The starting design is a 65-residue minibinder with two helices, both lying against a largely helical surface of a DUF5071 domain-containing protein from Undibacterium.

Target sequence: MTAAGPVAAVPILEGLFIWLQDINYPIARLIADFLVTVGDPLIPHIKKILRSNDQPWIEFVLDYVVAQLAPEHIHALKAELNQLAMTGMSESGVTAIRIGASVGIWDQKTLNWMLDNNIRACEEFLLELKALKAEASREQQV

Starting binder sequence: MSKKERMIAKIKRYLARADKHISILEMMIKKGRGELSEEEFQKAKSLLKQIQEVADELREIVRKS

The two are predicted to dock like this:
């Protein structure tokens, strides 16, 4: 399959990615499974989504498309994964770290720093979770 | 939405966040073992257990609602 063939399908690909904005649609998972098979033509579309501010869309694309790609395609997204991973303390950042670590994007020193940052983020999250439990328990009494 | 319905929705969003934190902690414990200090390793294990426990309590609140 040459770039010309996948480029001819570009309008269809963009439309397919739009369906991934809402994971509750049953067809979204089937669309993601198809997209994983497309290869290089996906990359520009994925980059645009990962650079967006639409966190639910980013997270779905990371979980159901990017994580399923061949390593060479994941490596093509190194810059975008790095930006997400370096932000930290976000679900998309955590997912980006997991994906990039799986294909060796970062050296060990950088991965250790990212992991330590996430330990601290998990400590903070635990405090938030305990506060939510306390709040929820008070609401339940009413 | 009622106040109770808003609280349940908030809990569900936090439970989804908890699942992702659990996943990264499990990855760190399994794949990052040689890269973590003993202190970091024990902290990750403790955090994993505590997050799982609080999340389970929150799931019970949602179930009863």
């Amino acid at each position: 399959m040459t770039a010309a063939g996948p480029v001819a399908a570009v309008p269809i690909l963009e439309g397919l990615f739009i369906w991934l904005q809402d994971i509750n649609y049953p067809i979204a998972r089937l669309i993601a499974d198809f997209l994983v098979t497309v290869g290089d033509p996906l990359i520009p579309h994925i980059k645009k989504i990962l650079r967006s501010n639409d966190q639910p869309w980013i997270e779905f694309v990371l979980d159901y498309v990017v994580a399923q790609l061949a390593p060479e395609h994941i490596h093509a997204l190194k810059a975008e994964l790095n930006q997400l991973a370096m932000t930290g303390m976000s679900e998309s950042g955590v997912t980006a770290i997991r994906i990039g670590a799986s294909v060796g994007i970062w050296d060990q020193k950088t991965l250790n720093w990212m992991l330590d940052n996430n330990i601290r983020a998990c400590e903070e999250f635990l405090l938030e979770l305990k506060a939510l439990k306390a709040e929820a328990s008070r609401e339940q009494q009413v | 939405m009622s106040k109770k319905e808003r609280m349940i929705a908030k809990i569900k969003r936090y439970l989804a966040r908890a699942d992702k934190h659990i996943s990264i902690l499990e990855m760190m414990i399994k794949k990052g073992r040689g890269e973590l200090s003993e202190e970091e390793f024990q902290k990750a294990k403790s955090l994993l257990k505590q997050i799982q426990e609080v999340a389970d309590e929150l799931r019970e609140i949602v179930r009863k609602s």

Binder residues Tyr14, Leu47, Ile51, Val54 and Leu58 help cover a hydrophobic stripe formed by target Cys122, Phe125, Leu126, Leu129 and Leu132. Along its edges, binder Lys3, Lys10, Arg17 and Glu57 form salt bridges with target Glu139, Glu135, Glu128 and Lys133, respectively. All structures and binding outcomes here are computed predictions, with no experimental support. Each variant is compared with the parent sequence, meaning the best design up to that point.

## Ile24Ala

Ile24Ala is computed to be neutral. Ile24, on the binder's first helix, only grazes target Val94, whereas the alanine rests against target loop residues Met89 and Ser90. The larger side chain seems to contribute little in this setting, and the parent sequence stays.

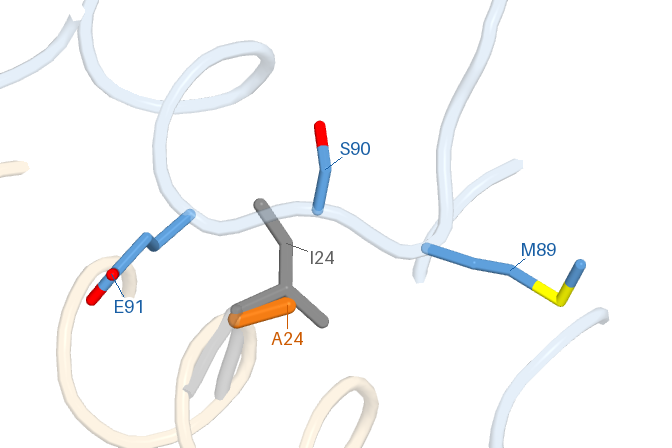
Ile24Ala near target Met89, Ser90 and Glu91, with the old side chain in gray, the new one in orange and target residues in blue. Only one of the repeated predictions is pictured each time, with dashes for its possible hydrogen bonds; only those that persist from model to model count as bonds in the text.

## Ile24Asn

Ile24Asn is predicted to leave the stability of the complex unchanged. Asparagine also meets target Met89 and Ser90, and its amide forms a hydrogen bond to the Met89 backbone. That bond may only repay the cost of taking the amide out of water. The substitution is not kept.

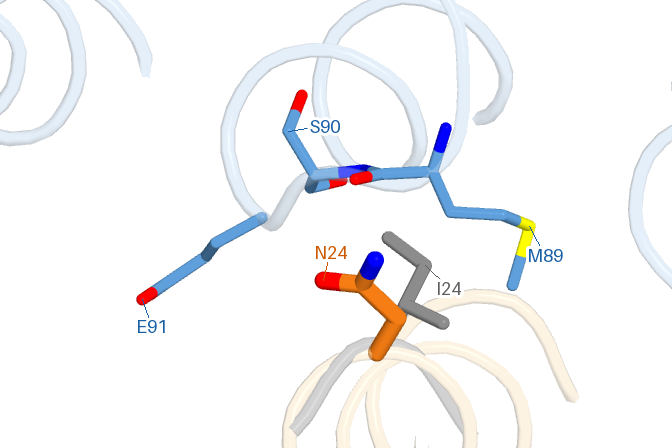
Ile24Asn beside target Met89, Ser90 and Glu91.

## Ile24Ala/Gly32Asp

The Ile24Ala/Gly32Asp variant is expected to bind about as well as the parent sequence. Here alanine, like isoleucine, makes only glancing contact with target Val94. Position 32, farther along the binder's first helix, has no lasting target partner as glycine or aspartate. Neither substitution is carried forward.

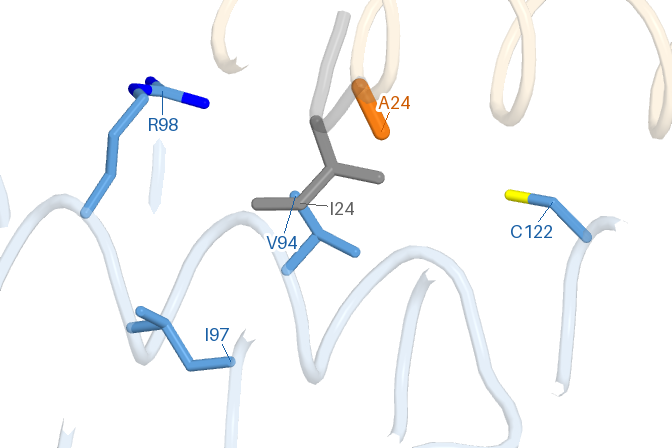
Ile24Ala with target Val94, Ile97, Arg98 and Cys122.

## Lys20Arg/Glu40Pro

Lys20Arg/Glu40Pro makes no appreciable difference to predicted binding. Neither basic residue at binder position 20 steadily engages the target. On the second helix, proline removes the negative charge of Glu40 from beside target Asp116, but loses most of the contact with target Ile119. The salt bridge from binder Lys43 to target Glu123 also disappears, so gains and losses may cancel. The parent sequence is retained.

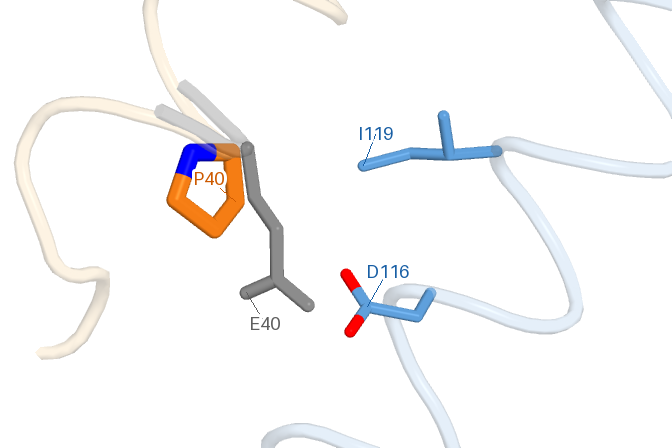
Glu40Pro near target Asp116 and Ile119.

## Gly32Asp

On its own, Gly32Asp is computed to be neither favorable nor unfavorable. Neither residue holds a steady contact with the target, so the added carboxylate appears to have no partner in this pose. The starting design remains the parent sequence.

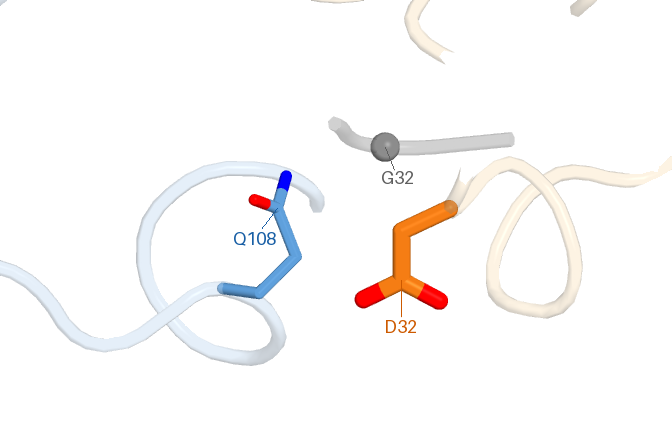
Gly32Asp shown with target Gln108.

## Gln50Trp/Glu57Trp

With Gln50Trp/Glu57Trp, both on the second helix, predicted stability stays about the same. Binder Trp50 still touches target Leu126 but lacks the glutamine's hydrogen bond to Lys130. Trp57 spreads over target Lys133, Ala136, Ser137 and Gln140, giving up the salt bridge to Lys133. Broader coverage may simply offset the lost polar interactions, and the pair is set aside.

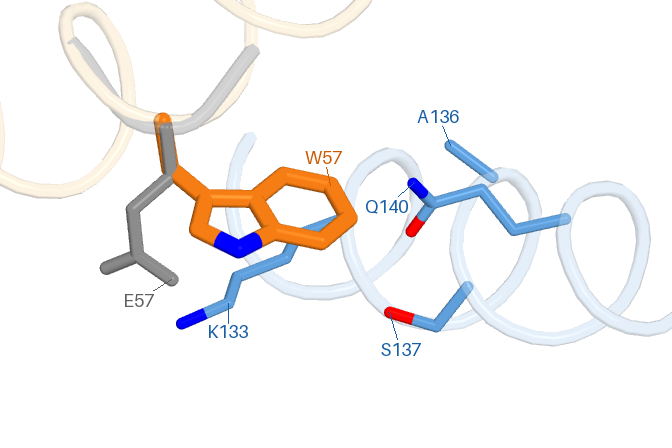
Glu57Trp with target Lys133, Ala136, Ser137 and Gln140.

## His21Met/Gln50Glu

His21Met/Gln50Glu is expected to match the parent sequence in binding. Methionine keeps the histidine's contact with target Phe125 while exchanging Cys122 for Met89. Binder Glu50 stays against target Leu126 and replaces the hydrogen bond to Lys130 with a salt bridge. Both changes look like trades between comparable interactions, and neither is adopted.

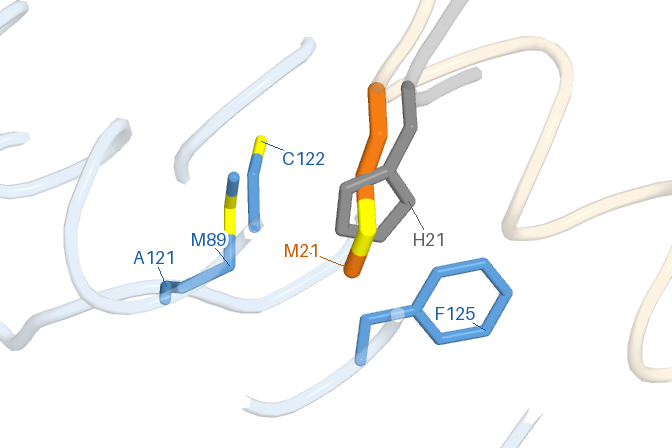
His21Met among target Met89, Ala121, Cys122 and Phe125.

## Met28Glu

Met28Glu is predicted to stabilize the complex. Methionine, on the first helix, lies against target Leu115 and Ile119. Glutamate keeps only the Ile119 contact and brings its charge close to target Asp116, so the local chemistry does not explain the gain.

The benefit may arise elsewhere. Target Glu91 gains a salt bridge with binder Arg17 and a hydrogen bond with His21, while binder Glu40 no longer sits near the like charge of target Asp116. This variant becomes the parent sequence.

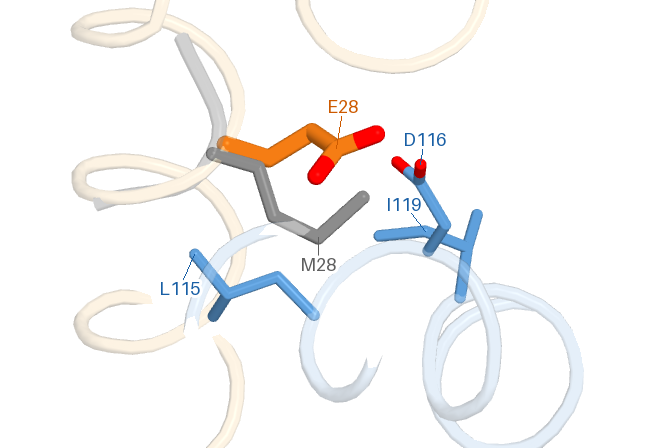
Met28Glu near target Leu115, Asp116 and Ile119.

## Gly32Asp/Glu40Gln

Gly32Asp/Glu40Gln is computed to be favorable. Neither position has a steady target contact in the parent sequence, but the pose now shifts and both join the interface. Binder Asp32 meets target Ile97 and Leu115 and hydrogen-bonds to the backbone of Arg98. Binder Gln40 lies against target Ile119 and hydrogen-bonds to Asn112 and Asp116.

A neutral amide can donate a hydrogen bond to an aspartate that glutamate would repel, which plausibly suits this site. Gly32Asp alone is neutral in the starting design, but neither substitution is isolated in the present background, so the credit belongs to the pair. Both enter the parent sequence.

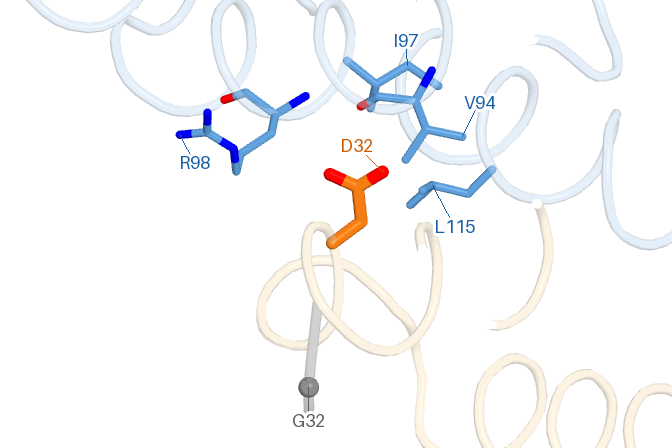
Gly32Asp with target Val94, Ile97, Arg98 and Leu115.

## Tyr14Arg/Arg17Tyr

The Tyr14Arg/Arg17Tyr variant is expected to be a weaker binder. In the parent sequence, Tyr14 on the first helix covers target Phe125, Leu129 and Leu132, while Arg17 touches Phe125 and pairs with target Glu128. After the swap, binder Arg14 takes over the salt bridge but touches only Leu132 of those hydrophobic residues, and Tyr17 contacts Phe125.

The same two side-chain types thus cover less of the stripe, a likely reason for the decline, although their separate effects are unknown. The swap is discarded.

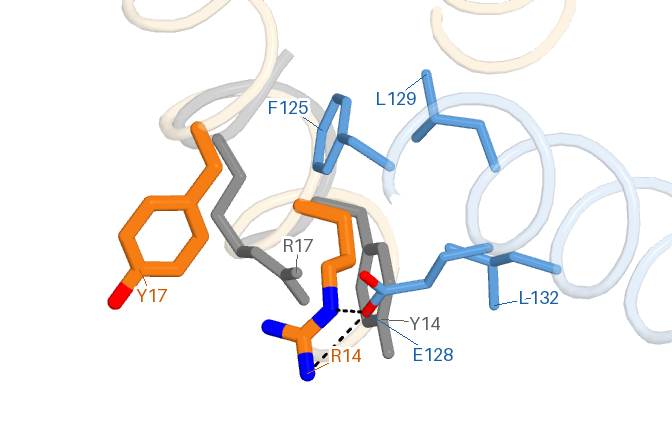
Tyr14Arg/Arg17Tyr against target Phe125, Glu128, Leu129 and Leu132.

## Ser23Tyr/Ala44Lys

Ser23Tyr/Ala44Lys is predicted to destabilize the complex severely. On the first helix, Ser23 lightly brushes target Glu91, whereas tyrosine leans on target Arg98. On the second, Ala44 fits against target Ile119, whereas lysine loses that contact and scarcely reaches Asp116.

The pose shifts, and binder His21 loses contact with target Met89. Two large side chains in place of small ones may be incompatible with the previous fit, but either could be responsible. Neither is kept.

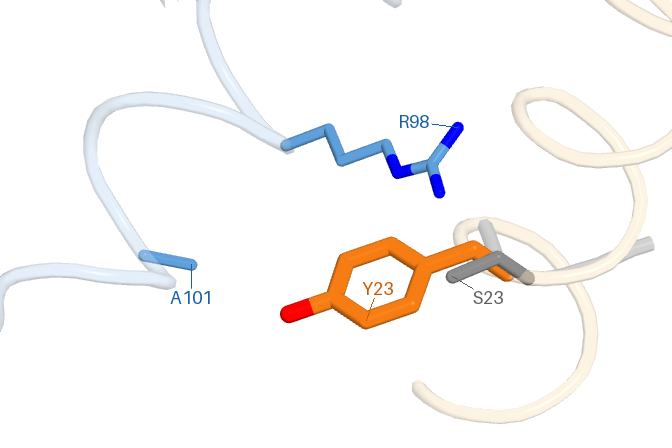
Ser23Tyr near target Arg98 and Ala101.

## Gln50Phe

The computed effect of Gln50Phe is negligible. Glutamine and phenylalanine both rest against target Leu126, and the ring finds no additional partner. Together with the tryptophan and glutamate variants, this suggests that binder position 50 is tolerant and gains little from aromatic bulk. The parent sequence stands.

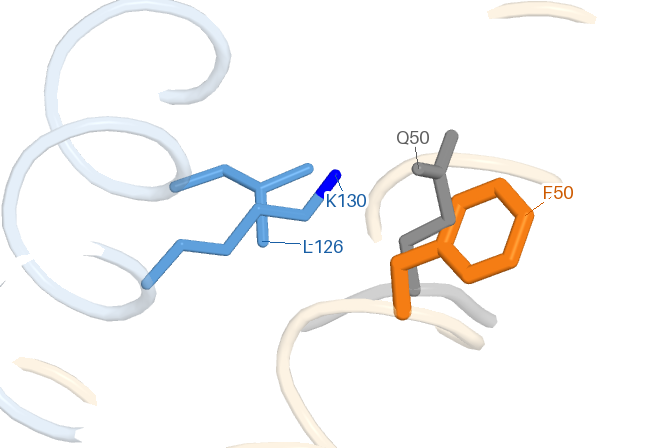
Gln50Phe beside target Leu126 and Lys130.

## Ile24Ala/Glu35Leu

Ile24Ala/Glu35Leu is expected to give a stronger binder. In the current parent sequence, Ile24 contacts target Met89, Ser90, Glu91 and Asn118, and alanine retains all but Asn118. At the end of the first helix, Glu35 lies against target Ala101 and Leu111, while leucine meets Ile97 and Ala101. Binder Ser23, Leu25 and Glu28 also gain contacts with target Glu91, Met89 and Val94, respectively.

Leucine probably suits its nonpolar surroundings better than a carboxylate, and alanine may let the helix settle against the target loop. However, Ile24Ala is neutral in the starting design and is not isolated here, so its share is uncertain. Both substitutions are carried forward.

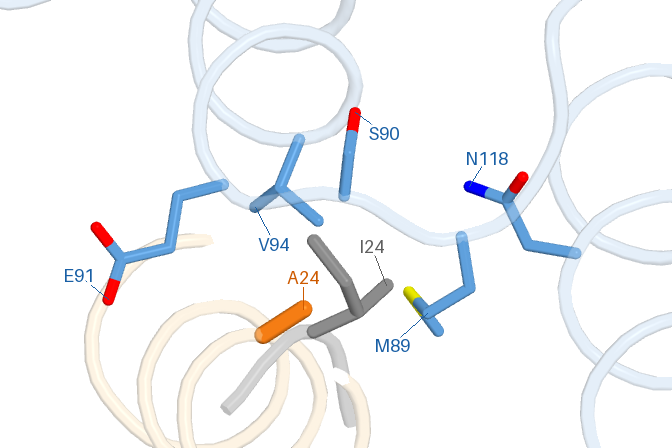
Ile24Ala with target Met89, Ser90, Glu91, Val94 and Asn118.

## Glu28Arg/Leu47Val

Glu28Arg/Leu47Val leaves predicted binding essentially where it is. Binder Glu28 touches target Val94, and arginine adds Met89, Leu115 and a hydrogen bond to Asn118. On the second helix, valine keeps the leucine's contacts with target Cys122 and Glu123 and adds Leu126. Meanwhile, binder His21 loses target Met89 and binder Leu35 loses target Ala101, which may balance the additions. The parent sequence is unchanged.

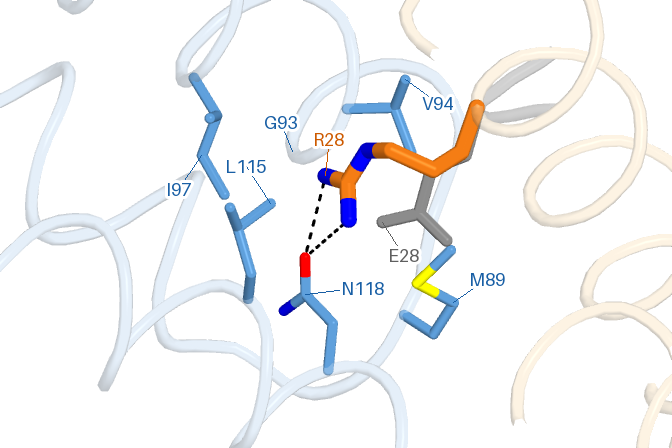
Glu28Arg among target Met89, Val94, Ile97, Leu115 and Asn118.

## His21Phe/Lys31Asp

His21Phe/Lys31Asp is computed to be neutral. Phenylalanine preserves the histidine's contacts with target Met89, Cys122 and Phe125 and also reaches Ala121. Binder Lys31 lies along target Arg98, but aspartate hardly reaches it, and neighboring binder Asp32 loses the salt bridge it makes to Arg98 in the parent sequence. Better packing at one site may be offset at the other. The pair is not adopted.

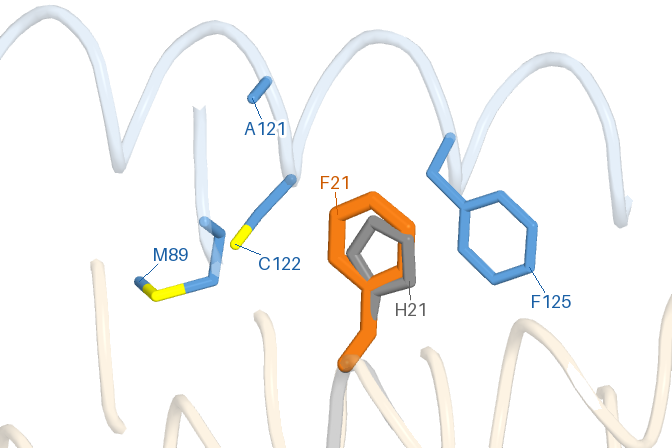
His21Phe with target Met89, Ala121, Cys122 and Phe125.

## Ile61His

Ile61His is predicted neither to stabilize nor to destabilize the complex. Near the end of the second helix, isoleucine touches target Gln140, and histidine adds Ala136. Extra contact at this edge of the interface seems to matter little, and the parent sequence keeps isoleucine.

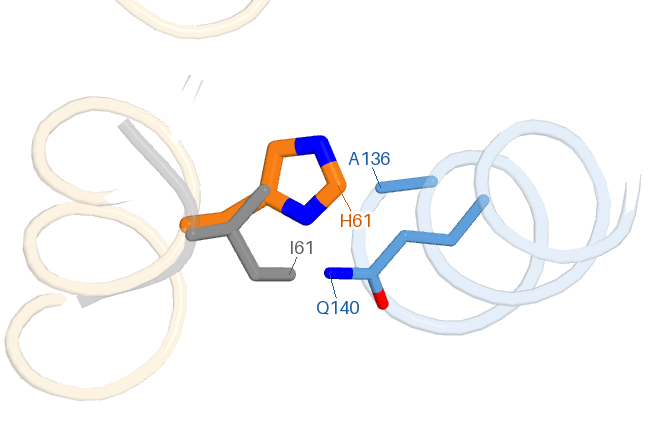
Ile61His near target Ala136 and Gln140.

## Ala24Tyr

Ala24Tyr is computed to be strongly unfavorable. Alanine sits against target Met89, Ser90 and Glu91. Tyrosine keeps Met89 but otherwise reaches target Val94, Cys122 and Asn118, hydrogen-bonding to the last. Its neighbors lose out: binder Ser23 gives up its hydrogen bond and packing with target Glu91, and binder Leu25 parts from Met89.

The ring probably wedges this part of the helix away from the loop, in a way that alanine, asparagine and isoleucine need not. A side chain can gain contacts of its own while spoiling the fit around it. The substitution is rejected.

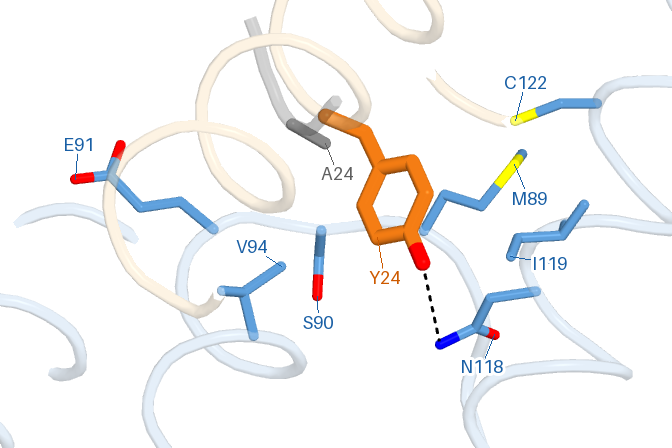
Ala24Tyr among target Met89, Ser90, Glu91, Val94, Asn118 and Cys122.

## The resulting design

The best design overall is Ile24Ala/Met28Glu/Gly32Asp/Glu35Leu/Glu40Gln. It is expected to be a far stronger binder than the starting design, and its interface is predicted with confidence.

Final binder sequence: MSKKERMIAKIKRYLARADKHISALEMEIKKDRGLLSEEQFQKAKSLLKQIQEVADELREIVRKS

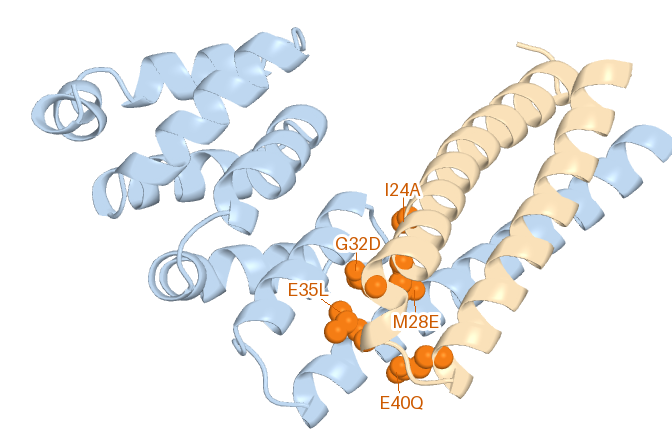
The whole final complex, with the target in pale blue, the binder in pale orange and side chains that differ from the start as orange spheres.

The predictions favor a binder that covers the target's hydrophobic stripe from Cys122 to Leu132, using Tyr14 and His21 together with aliphatic side chains at binder positions 11, 18, 25, 47, 51, 54 and 58. Complementary charges line this core, basic at binder positions 3, 10 and 17 and acidic at 57.

The favored combinations also extend the interface toward target Met89 through Ala101. They place small residues at binder positions 23 and 24 beside the target loop and Glu91, Asp32 opposite target Arg98, and Leu35 against target Ile97 and Ala101. A neutral amide at binder position 40 engages target Asn112 and Asp116. At binder position 28, glutamate is preferred to methionine, although a variant carrying arginine does comparably well.

The predictions argue against tyrosine at binder position 24, against enlarging positions 23 and 44 together, and against swapping Tyr14 with Arg17. Aromatic side chains at positions 50, 57 and 61 bring no computed advantage in the variants examined, so added contact is best judged by its effect on the whole interface.